Substitutions in a minibinder against an oligomer hydrolase

The target is D-(-)-3-hydroxybutyrate oligomer hydrolase from Acetatifactor, possibly just one domain of it.

Target sequence: MNGRIKRRVRRFICTALAAMFLVSAPCTQALAAEADTGYEEVQVLEASVYALPVDENTPSLQTVFGNCFISISGSDSGMLVEIQTESFGVSSVIGVKDIKIQKKVWYGWQTVATSSGGEVSGVSRMGCSILYEGAEKGETYKITCVHYANVNEYKEGTGDTGAFVYNY

Starting 65-residue binder: MSEKEKSKILKLNIRGEWIEVPEDELFDKLRELLEKYGNQTVTREDGRKIQVKSDDGILKIIFFI

Predicted starting complex, target first:
């Protein structure tokens, strides 16, 4: 489909969360003094967190994790990010934390949204859903997170999409 | 102004063949594959997978750990 149509109507949606006004100021946003206030640059996103049905996997002796991923889709409301953590065996706790959406800028990566994620107990598979309404077609993003689970001991794994151009 | 940040080339295994895809064309390439062949999984240079699929008519791009 052609994304060239005048789809400019989403800019009025704002976050309802108590946002931190500063995560770690990009060292120098030396972008021409563009931001008057700058407080809206980092959004703290609310995550929807849920258990998922069992999806049978063969256990691995070297890791507790099954299929863990970050899924990206576009919508009229912005970039929909869905993150899954799966373990080989039922976990006393299984979740995602330290979710960060970064946009490529001239000096590196600027954090534009974060979420603390969430967790579920007593299951082997969980999902976490986040909507980033500030996503801009043509911009380069990177999403990172930490997957974690406790089957017999606590383990963490880093999720990282790498850089991608958002083209929805 | 340096050229370092423009169009990094990704090397992807698509349907058994290693193909170079500009970073800024990844989504378009994955959409093309989905339209041609249905749900697809491609492999990045480091062995990690990317899946493209349509879920209830919504295009999803899935980055596996």
């Amino acid at each position: 489909m052609n994304g060239r149509i005048k789809r400019r109507v989403r800019r009025f949606i704002c976050t309802a969360l108590a946002a931190m006004f500063l995560v770690s100021a990009p060292c120098t946003q030396a972008l021409a003094a563009e931001a008057d206030t700058g407080y809206e640059e980092v959004q703290v996103l609310e995550a929807s967190v849920y258990a998922l049905p069992v999806d049978e996997n063969t256990p691995s002796l070297q890791t507790v994790f099954g299929n863990c991923f970050i899924s990206i889709s576009g919508s009229d409301s912005g970039m929909l990010v869905e993150i899954q953590t799966e373990s080989f065996g039922v976990s006393s706790v299984i979740g995602v934390k330290d979710i960060k959406i970064q946009k490529k800028v001239w000096y590196g990566w600027q954090t534009v949204a974060t979420s603390s994620g969430g967790e579920v107990s007593g299951v082997s598979r969980m999902g976490c859903s986040i909507l980033y309404e500030g996503a801009e077609k043509g911009e380069t993003y990177k999403i990172t997170c930490v997957h974690y689970a406790n089957v017999n001991e606590y383990k963490e794994g880093t999720g990282d999409t790498g850089a991608f151009v958002y083209n929805y | 102004m340096s050229e370092k940040e423009k169009s990094k080339i990704l090397k992807l295994n698509i349907r058994g063949e290693w193909i170079e895809v500009p970073e800024d064309e990844l989504f378009d390439k994955l959409r093309e594959l989905l339209e041609k062949y249905g749900n697809q999984t491609v492999t990045r240079e480091d062995g990690r997978k990317i899946q493209v699929k349509s879920d209830d008519g919504i295009l999803k791009i899935i980055f596996f750990i």

The site includes the target's strand F69 to G74, the loop before it, and the C-terminal stretch T158 to Y168. All structures and binding outcomes here are computed, with no experiment behind them. Each design makes one substitution in the parent sequence, the best binder so far.

Problem. Binder R44, in strand 3, hydrogen bonds to the backbone of target T161. If we make R44L, do we lose affinity?

Solution. No, we are predicted to gain it, and this becomes the parent sequence. L44 has no lasting target contact, so the benefit may be indirect. Binder I58 now meets target Y168, the binder's L59 backbone bonds to target S73, and binder I61 rests against target I72, which binder F27 leaves.

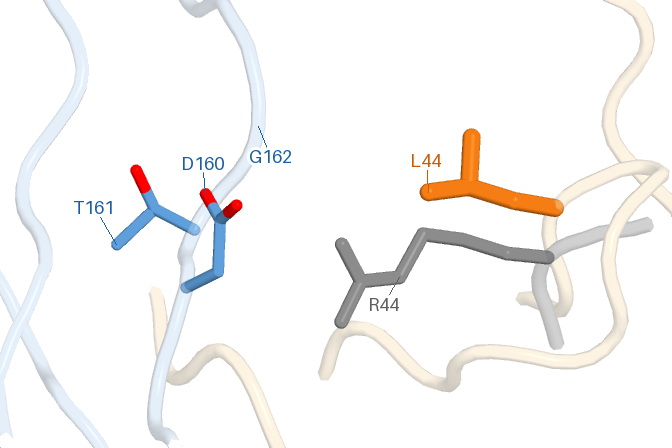
R44L near target D160, T161 and G162, with the old side chain gray, the new one orange and target residues blue. Here and below, any dashes link polar atoms that lie close in one sampled model; some don't hold up in repeat predictions, and the text doesn't count them.

Problem. Binder F27, in helix 1, lies against target N167 and Y168. Is F27G likely to hurt the interaction?

Solution. Yes, it likely hurts it badly. G27 makes no steady contact, and the contacts gained with R44L disappear. Glycine probably leaves a gap where the ring sat, and may also loosen the helix.

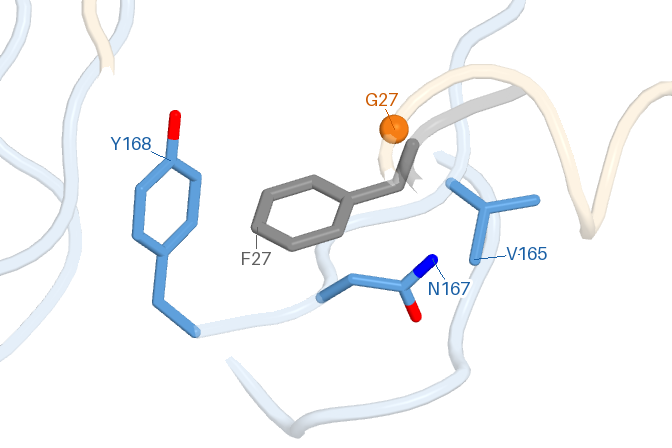
F27G with target V165, N167 and Y168.

Problem. Binder R31, in helix 1, only grazes target N167. How does R31E change binding?

Solution. It erodes predicted binding. E31 loses that contact, binder F27 shifts from target N167 to I72, and binder I58 and L59 lose their links to target Y168 and S73, respectively. A negative charge one turn from binder D28 may unsettle this patch.

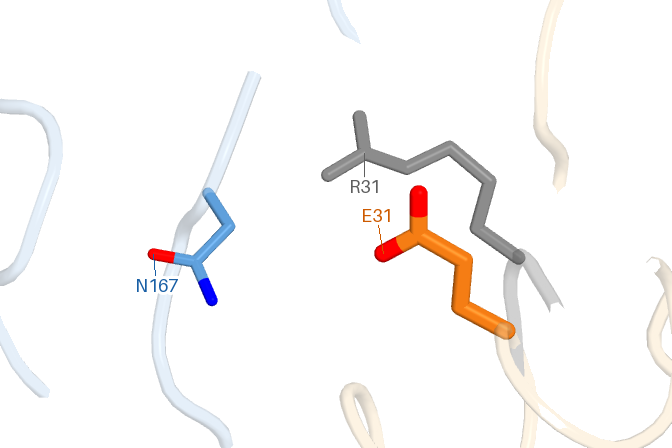
R31E beside target N167.

Problem. Binder F63, in strand 5, pairs backbones with target I70 and leans on target T161 and F164. Is F63L favourable or unfavourable for binding?

Solution. Strongly unfavourable in the prediction. The binder can no longer be placed reliably, so its new contacts are unknown. Leucine is hydrophobic too, but may not fill a space suited to a broad, flat ring.

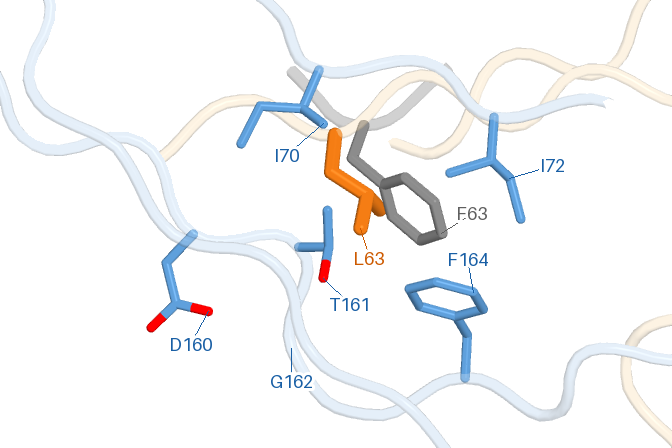
F63L overlaid on the parent's pose, with target I70, I72, T161 and F164.

Problem. Binder D28, in helix 1, hydrogen bonds to target N167. Briefly: D28S and binding?

Solution. It sharply impairs modelled binding. S28 merely brushes target N167, and the contacts gained with R44L go. Serine's short hydroxyl side chain seems a poor stand-in for a well-placed carboxylate.

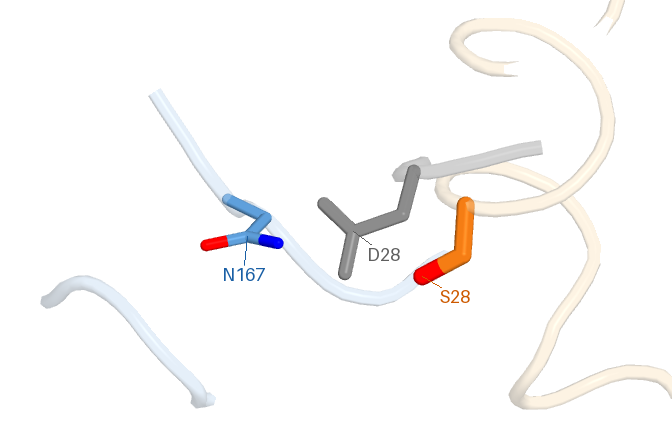
D28S beside target N167.

Problem. Binder F63 sits against target T161 and F164, its backbone paired with target I70. If we make F63M, do we lose affinity?

Solution. Yes, predicted affinity falls steeply. M63 keeps the pairing and target T161 but misses target F164, and binder F27, I58 and L59 also lose contacts. Together with leucine, this suggests that the ring's shape matters beyond its hydrophobicity.

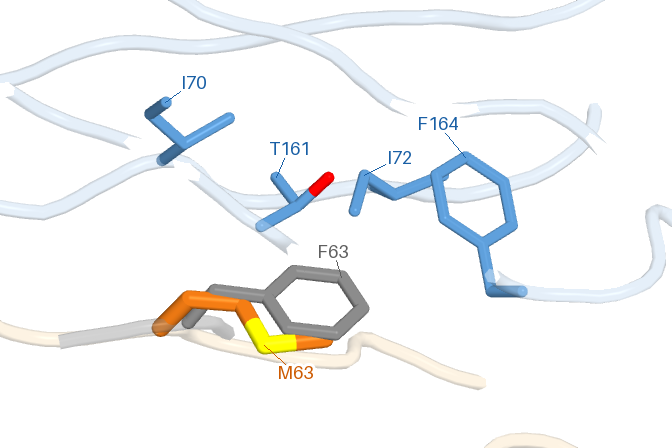
F63M with target I70, I72, T161 and F164.

Problem. Binder R48, in strand 4, hydrogen bonds to the backbone of target D160. Is R48N likely to hurt the interaction?

Solution. No, the predicted interaction stays about the same, and the parent sequence is kept. The shorter N48 has no persistent target contact. The lost bond probably adds little, as is common where water can take its place.

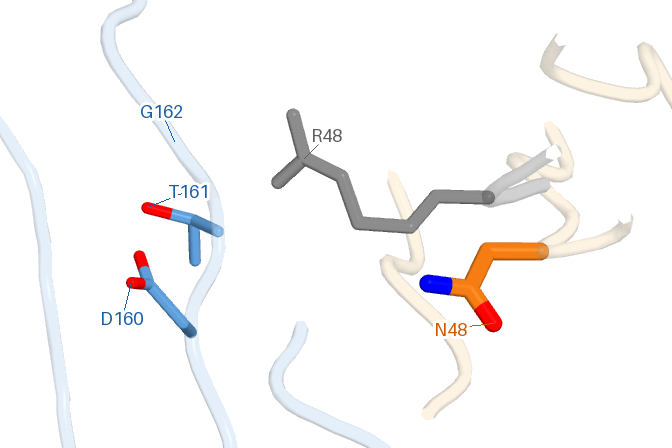
R48N near target D160, T161 and G162.

Problem. Binder I61, in strand 5, meets target I72 through both backbone pairing and its side chain. How does I61P change binding?

Solution. It severely erodes predicted binding, leaving no trustworthy placement for the binder. Proline lacks an amide hydrogen and constrains the backbone, so it probably disrupts the strand pairing.

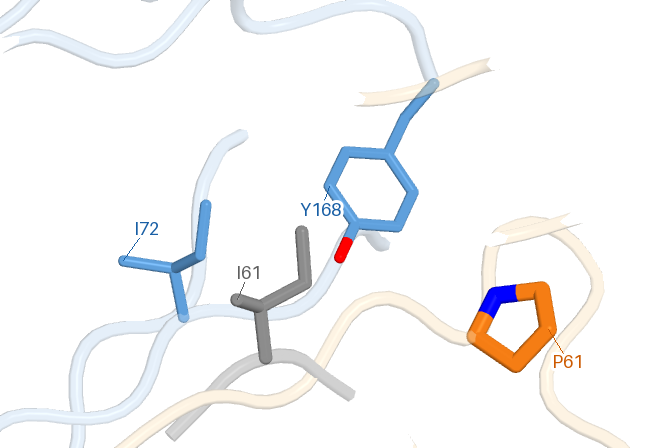
I61P overlaid on the parent's pose, with target I72 and Y168.

Problem. Is I61L, at that same contact with target I72, favourable or unfavourable for binding?

Solution. Unfavourable, by prediction. Binder L61 keeps the pairing and adds a backbone bond to target S71, but its side chain no longer rests on target I72. Binder I58 and L59 lose contacts too. Leucine branches farther from the backbone than isoleucine, which may suit this strand less well.

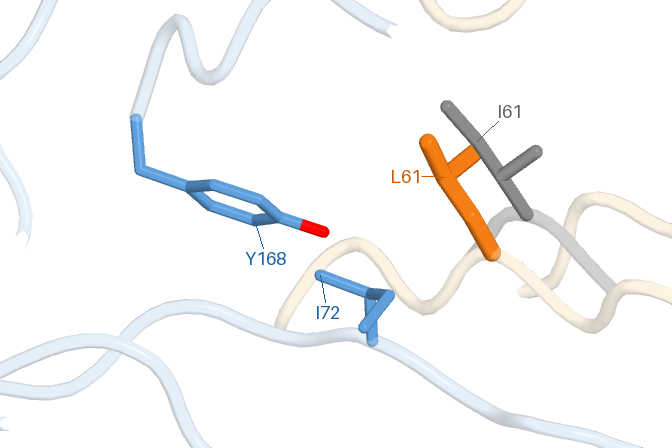
I61L with target I72 and Y168.

Problem. Binder I65, the terminal loop residue, pairs backbones with target C68 and touches target C68 and T158. Briefly: I65L and binding?

Solution. Essentially no predicted effect, so the parent sequence stays. L65 keeps these contacts, although binder L59 loses its bond to target S73 and binder I61 its side-chain contact with target I72. The chain end apparently has room for either shape.

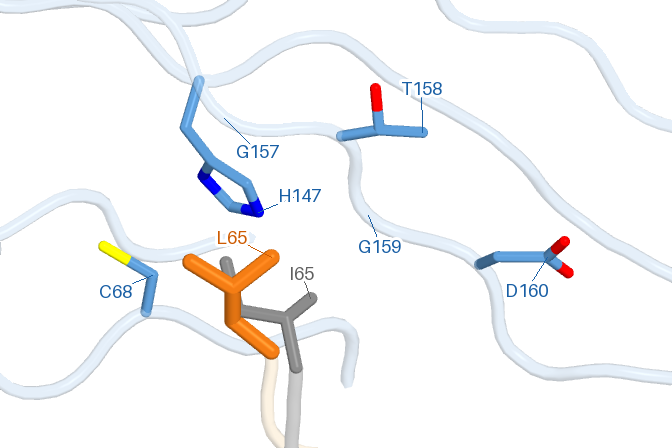
I65L with target C68, H147 and T158.

Problem. Binder I61 pairs with target I72 and nestles against it. If we make I61T, do we lose affinity?

Solution. Yes, the predicted loss is large, and no dependable binding arrangement emerges. Threonine branches at the beta carbon as isoleucine does, but its hydroxyl probably sits poorly in these nonpolar surroundings.

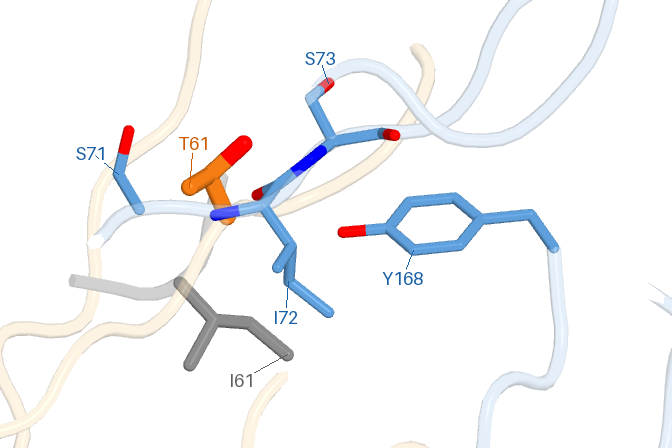
I61T overlaid on the parent's pose, with target S71, I72, S73 and Y168.

Problem. Binder E23, in a loop, rests against target A163. Is E23D likely to hurt the interaction?

Solution. Yes, it likely hurts it. D23 only skims target A163, F164 and V165, and the contacts gained with R44L vanish. The charge is unchanged, so glutamate's extra methylene may supply the necessary reach.

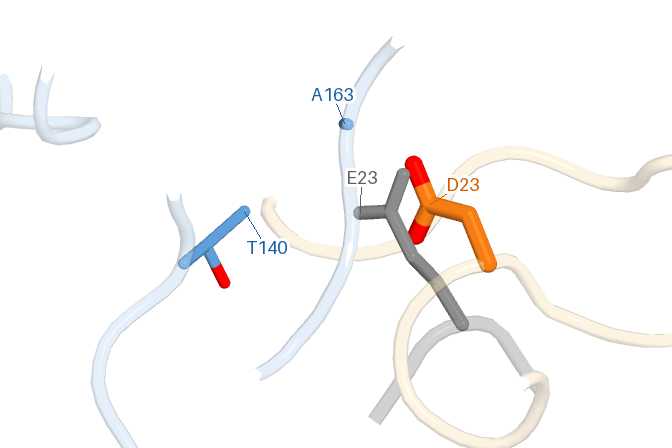
E23D near target T140 and A163.

Problem. The carboxylate of binder D28 hydrogen bonds to target N167. How does D28Q change binding?

Solution. It greatly erodes computed binding. Q28 holds no steady contact, and the contacts gained with R44L are lost, though binder F27 picks up target Y166. Both a shorter and a longer neutral side chain lose the bond, suggesting that aspartate's length, charge or both matter.

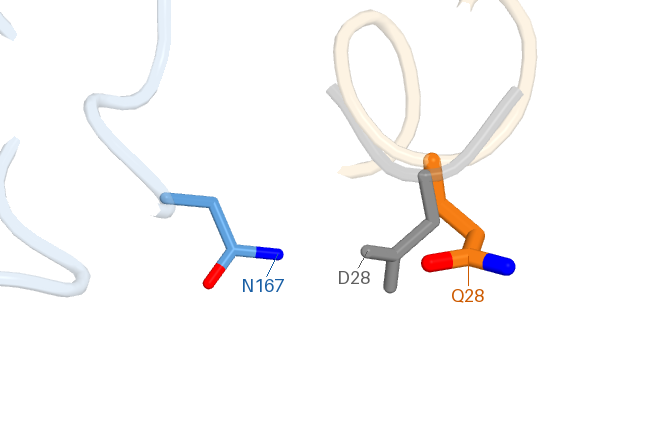
D28Q beside target N167.

Problem. Binder I61 engages target I72 with backbone and side chain. Is I61V favourable or unfavourable for binding?

Solution. Favourable in the prediction, and the parent sequence now carries R44L and I61V. V61 keeps only the backbone pairing. Binder F27 moves from target N167 to I72, while binder I62 loses touch with target S71. Valine remains nonpolar and beta-branched, and its smaller size may make room for the binder's F27 ring.

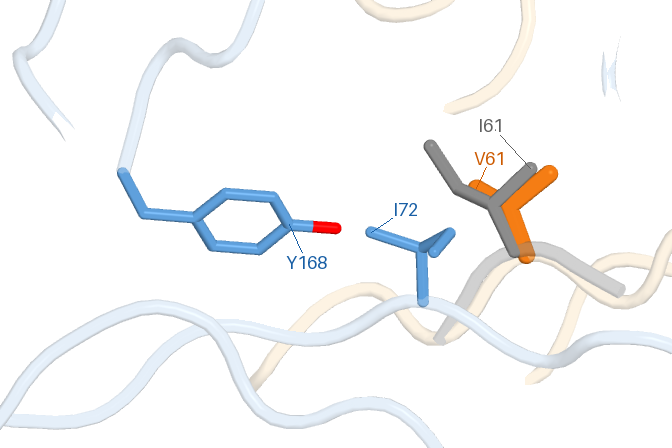
I61V with target I72 and Y168.

Problem. Binder I62, in strand 5, lies against target F69. Briefly: I62H and binding?

Solution. It improves predicted binding, and I62H joins the parent sequence. H62 keeps target F69 and both touches and hydrogen bonds to target S71. A ring with polar nitrogens plausibly suits a surface that offers an aromatic group beside a hydroxyl.

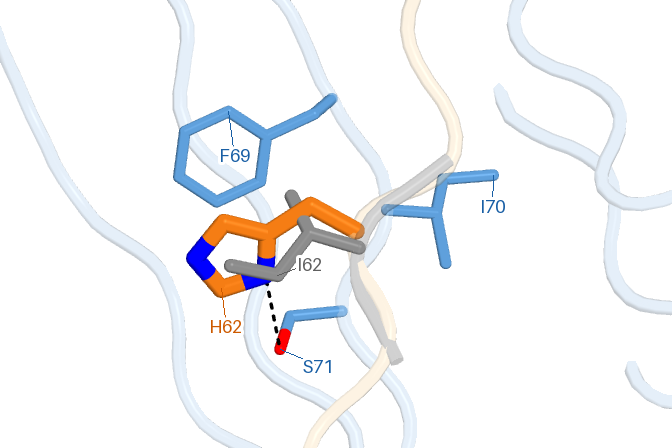
I62H with target F69, I70 and S71.

Problem. Binder V61 pairs backbones with target I72. If we make V61L, do we lose affinity?

Solution. Yes, predicted affinity drops sharply. L61 keeps the pairing and binder F63 gains target F164, but binder F27 trades target I72 and F164 for N167, and binder R31 loses a hydrogen bond to target N167. Leucine again seems the wrong shape, perhaps displacing the binder's F27 ring.

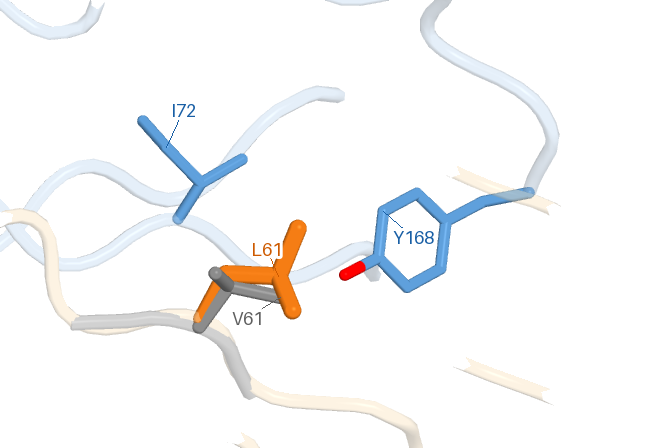
V61L with target I72 and Y168.

The best design combines R44L, I61V and I62H. It has a confidently modelled interface and is predicted to bind far better than the starting binder.

Final sequence: MSEKEKSKILKLNIRGEWIEVPEDELFDKLRELLEKYGNQTVTLEDGRKIQVKSDDGILKVHFFI

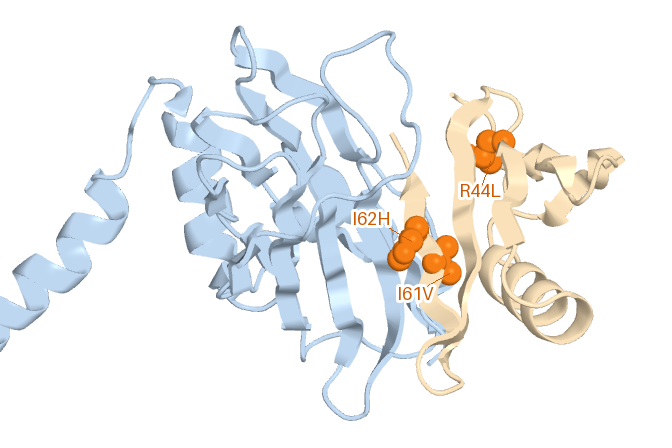
The final complex, with the target pale blue, the binder pale orange and side chains that differ from the start as orange spheres.

The predictions favor a binder that extends the target's sheet, pairing binder positions 61, 63 and 65 with target I72, I70 and C68. Position 61 does best small, nonpolar and beta-branched, with valine ahead of isoleucine; avoid leucine, threonine and proline. Position 63 wants phenylalanine over leucine or methionine, and position 62 favors histidine facing target F69 and S71. Binder L59 and F64 rest on target Y168 and F69, respectively, and binder K60 forms a salt bridge with target E82, though none of these is varied here.

Along the target's C-terminal stretch, the predictions favor keeping the binder's F27 ring against target I72, F164 and Y168, binder D28 and R31 at target N167, and binder E23 at target A163. Avoid removing that ring, replacing D28 with serine or glutamine, reversing the charge at 31 or shortening 23. The binder's edges ask less: position 44 prefers leucine to arginine without needing target contact, 48 accepts asparagine, and 65 accepts leucine.